Q: The site on Replication factor A protein 3 from Mucoromycotina mixes hydrophobic side chains, charged groups and exposed backbone. How can a nanobody cover the greasy parts while satisfying the polar ones?

A: We can explore that one substitution at a time, comparing each variant with the reference, the best design so far. All structures and outcomes here are computed, and none is measured.

Q: The target sequence is: MEKPTPRINSGLRQKYIDKTVRLTGKVVSFTGESALVESSDGGQIIIKTNRDTTWGTSYVELIGRVEKDFTFTEFSSINLGENIDLKLVDKVVEYGQKYPDLFE

The starting nanobody, numbered sequentially and not by an antibody scheme, is: QVQLQESGGGSVQAGGSLRLSCVASGSTSGIIVTDWYRQAPGKQRELVAGIQSNGTTKYGDFVKGRFTISRDNAKNTVYLQMDSLKPEDTAVYYCAALVRTSSGFYYQYWGHGTQVTVSS

Co-folded model of the target and the binder:
């Protein structure tokens, strides 16, 4: 059985503790082993990055695990470029919650 | 794509040990993380342990050093060594793998589970 990873925002972290999810956001800062990313709902999330992670664009998609302290452990990332509409991304997050059979 | 098969479950007395195996087959080169979850009747599935492709491990708080996750890449197998078992460890244990496909999509694959029963 296979399922696409669910897409979340900062407000949904409580629901997805210890689960593998995807997160789209804007890189706010990056300091070696951690980063701060603004999620699609505007909330900022501390990311525990891979040792060799390098992000080449302002917007990234992260695949990782929500930790009990609400930090996010990155397993993988994708550069999304400079022109992402986070409000639109947040609508996709909202629809995934409202219509889980269509997005799971 | 990827198929996961758990084995090694069974019945033991409290204080005993079991070693679970999760064998992966198919397009296994894209596996990024392999996790063990467990689910007891009437409870939600919870993370037991995980291991990333780079070797980084994580354990659920309830493990308290009793379990060890490891990987044998030659056999495409992830192990969960469970020591000092308690009746509350009784559950179905599931293997799950996060896979990046060749098309760049991310999926989580699940095995069918293996029963672990710990008698007092």

What does the nanobody substitution Tyr107Gln do?

A: Tyr107, in CDR3, rests against the target's Lys3 and Pro4. The substitution is strongly disfavored by the calculation, and no reliable binding arrangement emerges. Glutamine probably lacks the broad face needed to cover proline and the hydrocarbon stem of lysine.

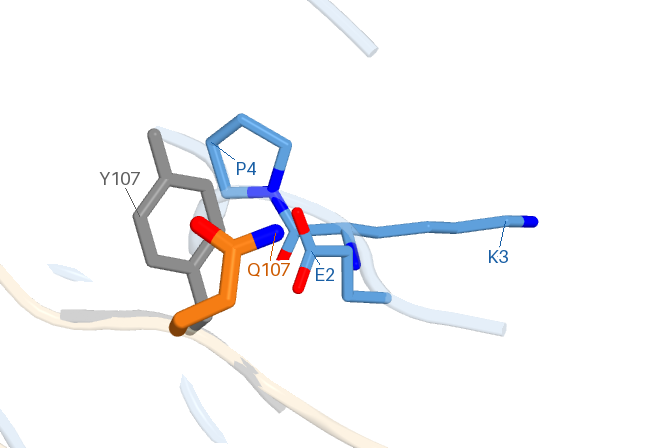
Tyr107Gln is shown near target Glu2, Lys3 and Pro4, with the old side chain gray, the new one orange and target residues blue. Throughout, dashed lines are the polar contacts of just the one model drawn; the text goes by what most predictions agree on, which may be fewer bonds.

Q: What about Tyr109Pro, further along CDR3?

A: Tyr109 lies against the target's Glu2 and hydrogen-bonds to it. Proline is predicted to destabilize the complex greatly, leaving its geometry uncertain. Nanobody residues 108 and 110 pair with the target's backbone, and proline between them may distort that pairing.

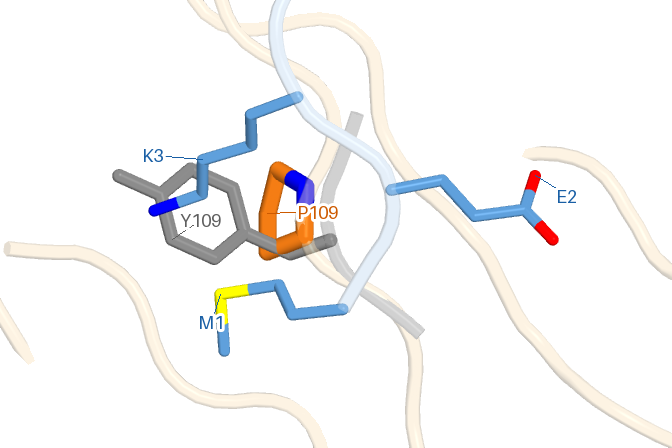
Tyr109Pro is shown with target Met1, Glu2 and Lys3.

Q: And its neighbor, with Gln108His?

A: Gln108 makes a backbone-to-backbone hydrogen bond with the target's Lys3. Predicted affinity falls sharply, with no dependable placement of the nanobody. Histidine has the same backbone, so the lone contact does not explain this, though its ring may fit poorly.

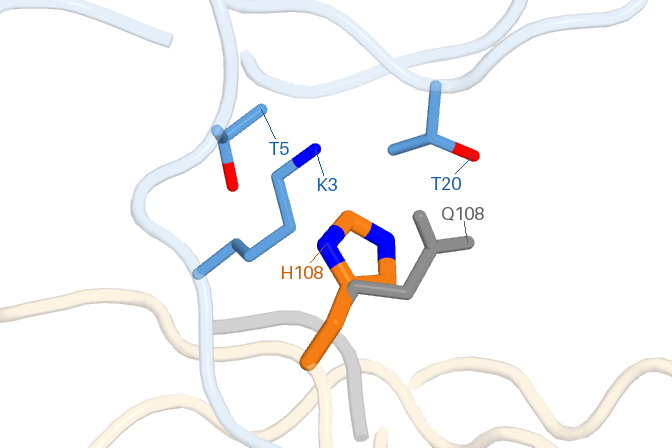
Gln108His is shown with target Lys3, Thr5 and Thr20.

Q: How does Val33Lys fare in CDR1?

A: Val33 sits against the target's Phe75. Lysine is computed to be highly unfavorable, and the model settles on no convincing complex. A long, charged chain is probably a poor replacement for this compact hydrophobic contact.

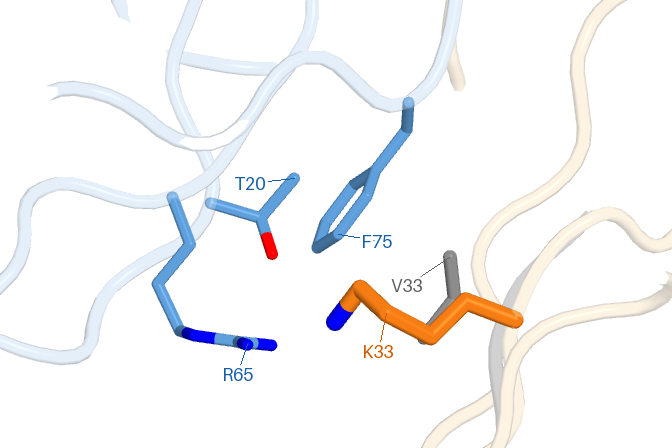
Val33Lys is superimposed near target Thr20, Arg65 and Phe75.

Q: What happens with Leu98Asn in CDR3?

A: Leu98 touches the target's Thr20, Ile63 and Phe75. The substitution is favored by the calculation and becomes the reference. Asn98 keeps the Thr20 contact and hydrogen-bonds to Thr5, which may outweigh the lost hydrophobic packing.

Other nanobody contacts shift too. Tyr106 leaves the target's Ser76, meets Arg22 and pairs with the backbone of Thr5. Ile32 now touches Ser76, and Tyr109 loses its hydrogen bond to Glu2. The gain may belong partly to this rearrangement.

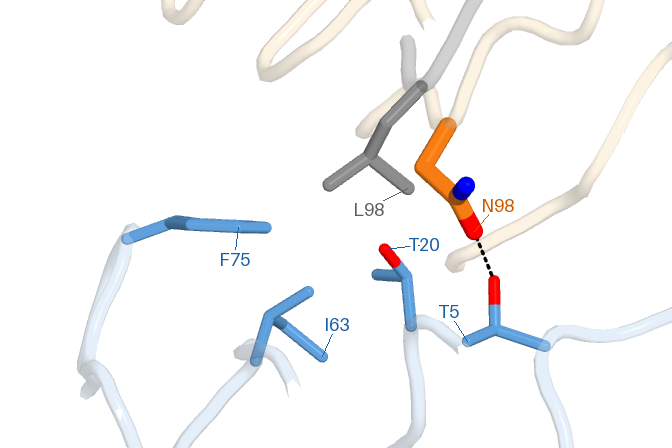
Leu98Asn is shown with target Thr5, Thr20, Ile63 and Phe75.

Q: With Asn98 in place, what does Tyr107Trp do?

A: Tyr107 covers the target's Lys3 and Pro4. Tryptophan is predicted to stabilize the complex and is carried forward. It keeps both contacts and reaches Glu2 as well. Together with the glutamine result, this suggests that the position rewards a wide aromatic surface.

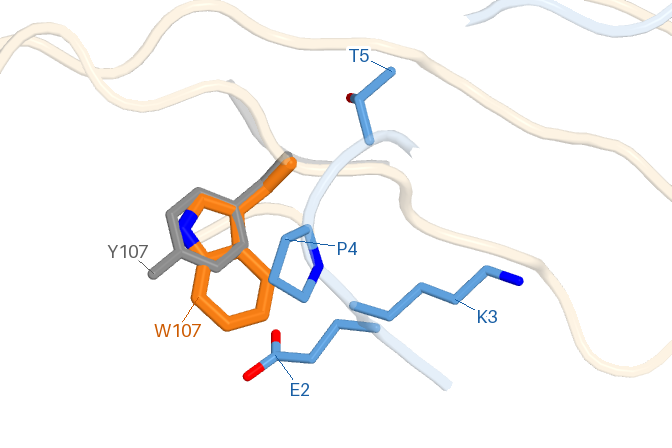
Tyr107Trp is shown with target Glu2, Lys3, Pro4 and Thr5.

Q: How does Tyr109Asn compare?

A: Tyr109 still leans on the target's Glu2. Predicted affinity falls. Asn109 only grazes Met1 and Glu2, and the nanobody's Gln108 loses its packing against Lys3. Asparagine seems too short to supply the surface that the ring provides.

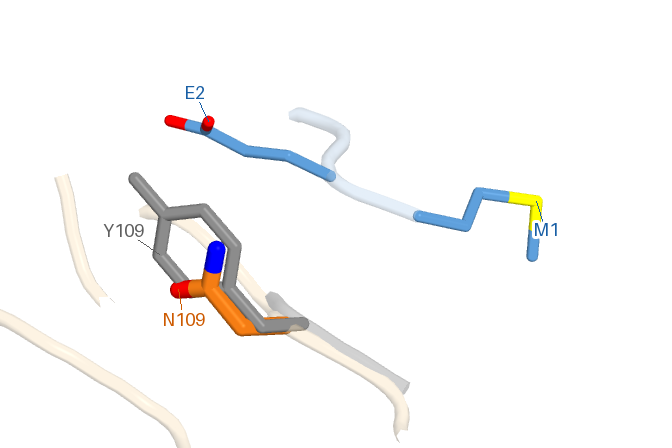
Tyr109Asn is shown with target Met1 and Glu2.

Q: What about Tyr106Arg, in CDR3?

A: Tyr106 pairs with the backbone of the target's Thr5 and touches Arg22, Ile63 and Ile78. Arginine is computed to be unfavorable. Yet it keeps those contacts and adds a salt bridge to Glu61, while the nanobody's Asp35 bonds to Thr20 and its Arg100 reaches Ile78. The contacts do not explain the loss, although placing a charge beside Arg22 and two isoleucines may be costly.

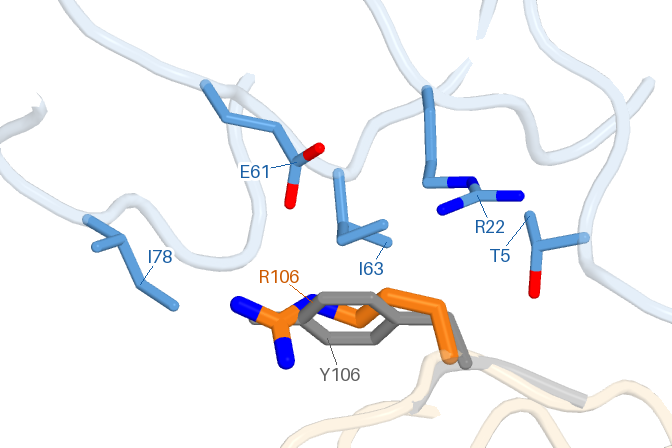
Tyr106Arg is shown with target Thr5, Arg22, Glu61, Ile63 and Ile78.

Q: And Tyr106His?

A: It replaces the same tyrosine, lying against the target's Arg22, Ile63 and Ile78. Histidine is predicted to be harmful. It keeps the Thr5 backbone bond but misses Ile78, and the nanobody's Ile32 loses Ile63. A more polar ring and thinner packing may cost more than a new salt bridge, from nanobody Lys58 to target Asp18, returns.

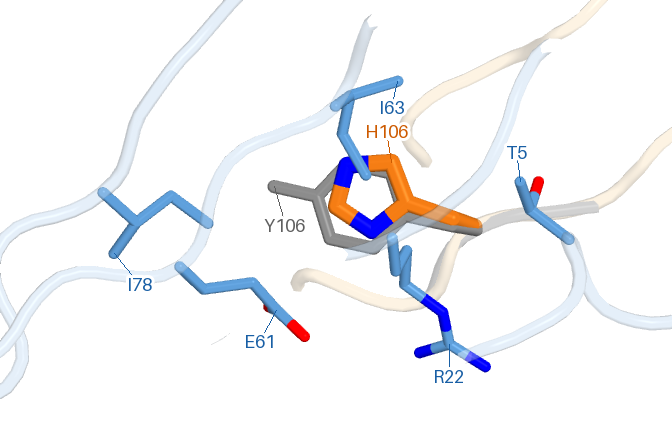
Tyr106His is shown with target Thr5, Arg22, Glu61, Ile63 and Ile78.

Q: What does Asn98Tyr do?

A: Asn98 hydrogen-bonds to the target's Thr5 and touches Thr20. Tyrosine is heavily disfavored by the calculation, which finds no trustworthy binding mode. The ring is probably too bulky for the space by these threonines.

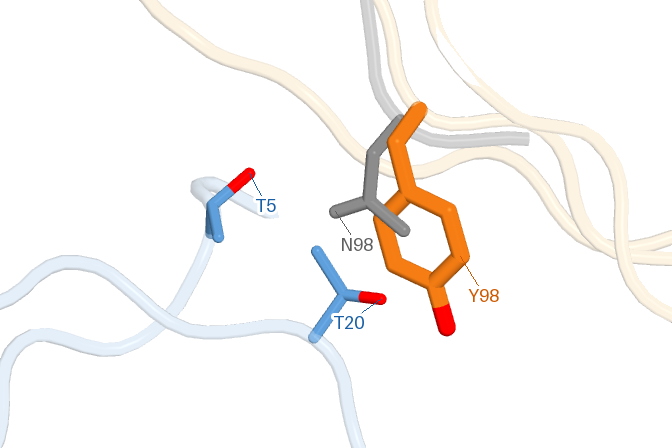
Asn98Tyr is shown with target Thr5 and Thr20.

Q: What follows from Tyr109Phe?

A: Tyr109 packs against the target's Glu2, without its original hydrogen bond. Removing the hydroxyl is predicted to be harmless but no improvement, so tyrosine stays. Phe109 makes the same contact. Given the proline and asparagine results, the aromatic ring appears to be what matters.

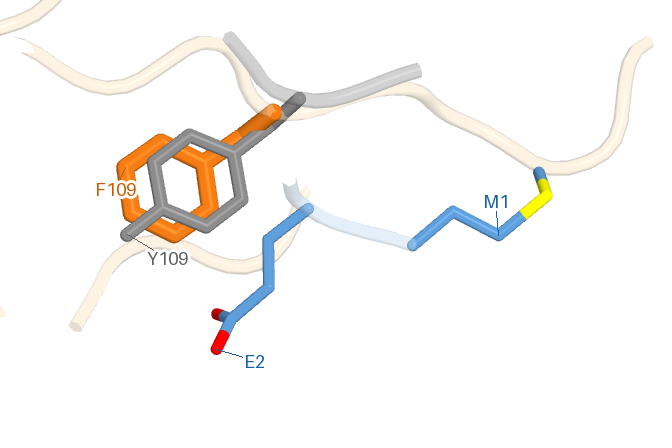
Tyr109Phe is shown with target Met1 and Glu2.

Q: How does Tyr106Pro fare?

A: Tyr106 spans the target's Arg22, Ile63 and Ile78, with its backbone bonded to Thr5. Predicted affinity rises sharply, and this variant becomes the reference. Pro106 gives up Ile78 but keeps the other contacts, packs against Thr5 and gains another hydrogen bond to it through the backbone. The nanobody's Arg100 forms a salt bridge with Glu61, and its Phe105 meets Pro4. Proline restricts backbone rotation, so it may hold CDR3 in a shape that suits the site.

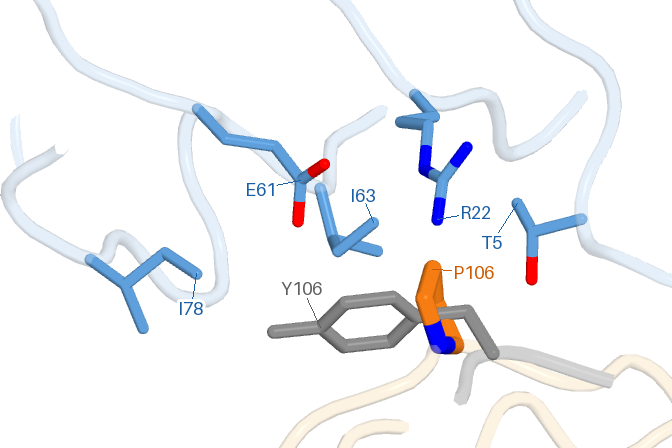
Tyr106Pro is shown with target Thr5, Arg22, Glu61, Ile63 and Ile78.

Q: Against that reference, what does Asn98Phe do?

A: Asn98 still engages the target's Thr5 and Thr20. Phenylalanine is predicted to destabilize the complex severely. It touches Thr20 but cannot make the side-chain bond to Thr5, and the nanobody's Gln108 switches a hydrogen bond from the backbone of Thr20 to that of Pro4. As with tyrosine, bulk probably disturbs a tight polar arrangement.

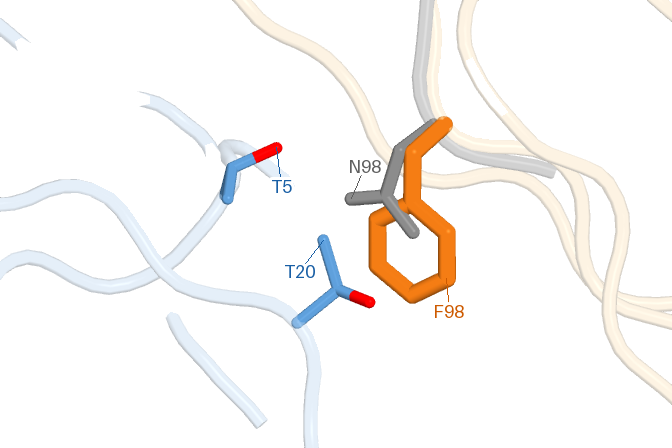
Asn98Phe is shown with target Thr5 and Thr20.

Q: What about Val33Tyr?

A: Val33 remains against the target's Phe75. Tyrosine is computed to be very unfavorable, and the nanobody's position becomes uncertain. Aromatic rings can pack well together, but this result and the lysine one suggest there is little room here.

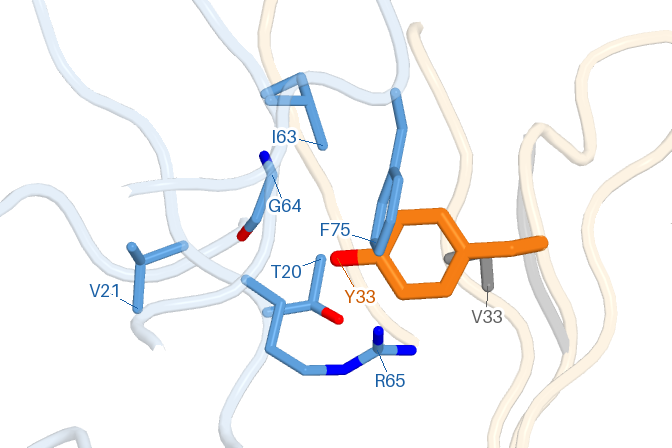
Val33Tyr is superimposed near target Thr20, Ile63, Arg65 and Phe75.

Q: And Asn98Asp?

A: The asparagine bonds to the target's Thr5 and rests on Thr20. Predicted affinity is essentially unchanged, and Asn98 is retained. Aspartate keeps both contacts, although the nanobody's Asp35 and Leu47 lose theirs with Arg65. Small size and the ability to hydrogen-bond seem more important here than charge.

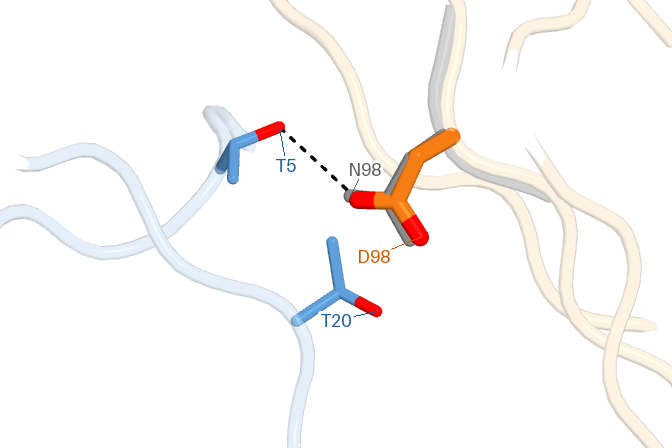
Asn98Asp is shown with target Thr5 and Thr20.

Q: In CDR2, what does Lys58Ser do?

A: Lys58 forms a salt bridge with the target's Glu67 but also lies against the positively charged Arg65. The substitution is computed to be neutral, so the reference stands. Ser58 hydrogen-bonds to Arg65. That bond and the relief of repulsion may offset the lost salt bridge.

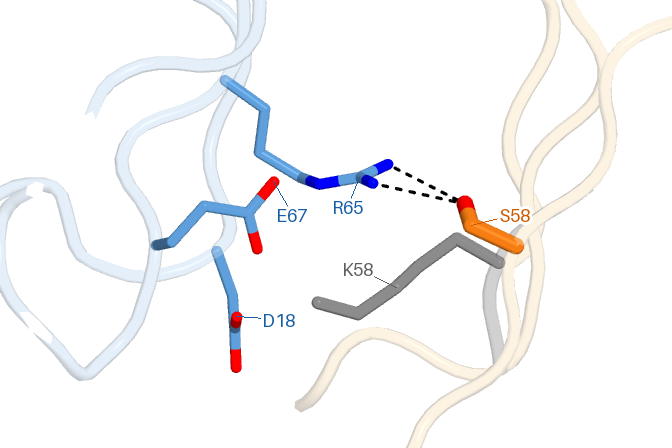
Lys58Ser is shown with target Asp18, Arg65 and Glu67.

Q: What happens with Phe105Met in CDR3?

A: Phe105 touches the target's Pro4. The calculation favors neither residue, and phenylalanine stays. Met105 also covers Pro4, and the backbone of the nanobody's Trp107 gains a hydrogen bond to Thr5. This contact apparently does not require an aromatic ring.

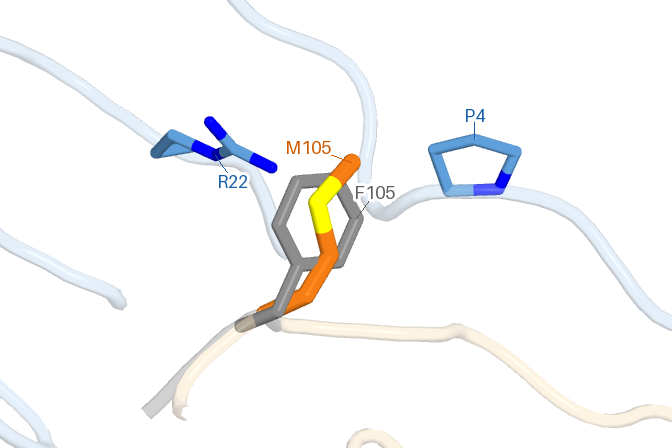
Phe105Met is shown with target Pro4 and Arg22.

Q: How does Val33Arg compare?

A: Valine's partner is again the target's Phe75. Arginine is predicted to be very harmful. The nanobody docks differently, with Arg33 bonded to the backbone of the target's Gly42 and lying against Gln44. Like lysine and tyrosine, it is probably too large for the original position.

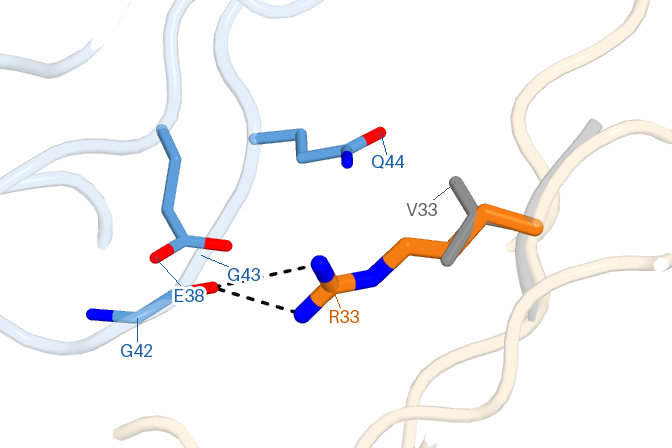
Val33Arg is shown in superposition with target Glu38, Gly42, Gly43 and Gln44.

Q: What about Pro106Phe?

A: Pro106 hydrogen-bonds to the target's Thr5 and packs against Thr5, Arg22 and Ile63. Phenylalanine is disfavored by the calculation, so proline stays. Phe106 keeps the hydrogen bonds and reaches Glu61 and Ile78, but no longer packs on Thr5. The nanobody also loses the links from Arg100 to Glu61, Phe105 to Pro4 and Gln108 to Thr20. Proline's advantage therefore seems to lie in its fit and in how it positions its neighbors.

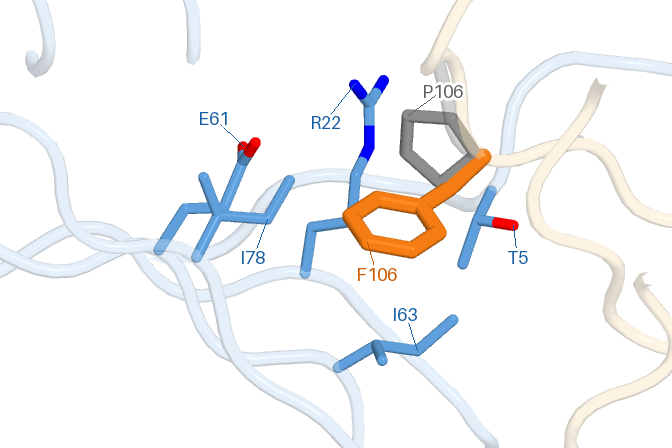
Pro106Phe is shown with target Thr5, Arg22, Glu61, Ile63 and Ile78.

Q: Which design is best overall?

A: The one carrying Leu98Asn, Tyr107Trp and Tyr106Pro. It is strongly favored over the start by the calculation, and its interface is predicted with confidence.

Its sequence is: QVQLQESGGGSVQAGGSLRLSCVASGSTSGIIVTDWYRQAPGKQRELVAGIQSNGTTKYGDFVKGRFTISRDNAKNTVYLQMDSLKPEDTAVYYCAANVRTSSGFPWQYWGHGTQVTVSS

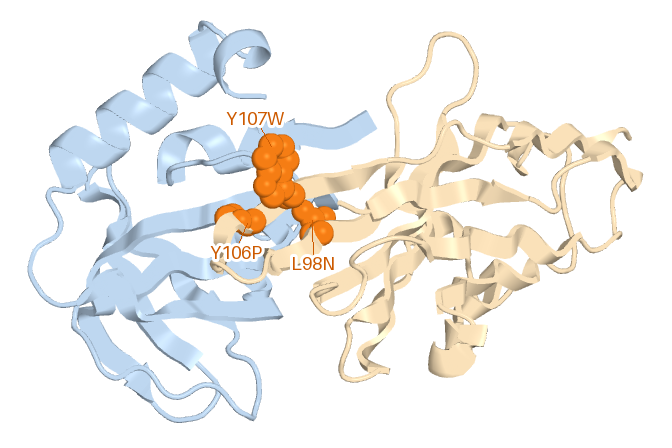
The final complex is shown with the target pale blue, the nanobody pale orange and the side chains that differ from the start as orange spheres.

Q: What does this target want from a binder?

A: The predictions favor a CDR3 that follows the target's N-terminal segment, with nanobody positions 106, 108 and 110 bonding to the backbones of Thr5, Lys3 and Met1. Along that stretch they prefer proline at 106, tryptophan at 107, glutamine over histidine at 108 and an aromatic ring at 109. Position 98 suits a small hydrogen-bonding residue, asparagine or aspartate, beside the target's Thr5 and Thr20. Position 33 suits compact valine against Phe75. There is more freedom at 58, which accepts lysine or serine, and at 105, which accepts phenylalanine or methionine.

The predictions argue against large side chains at 33, aromatic rings at 98, glutamine at 107, and proline or asparagine at 109. They also caution against choosing a residue for its salt bridge alone, since fit and the effect on neighboring contacts appear to count for more.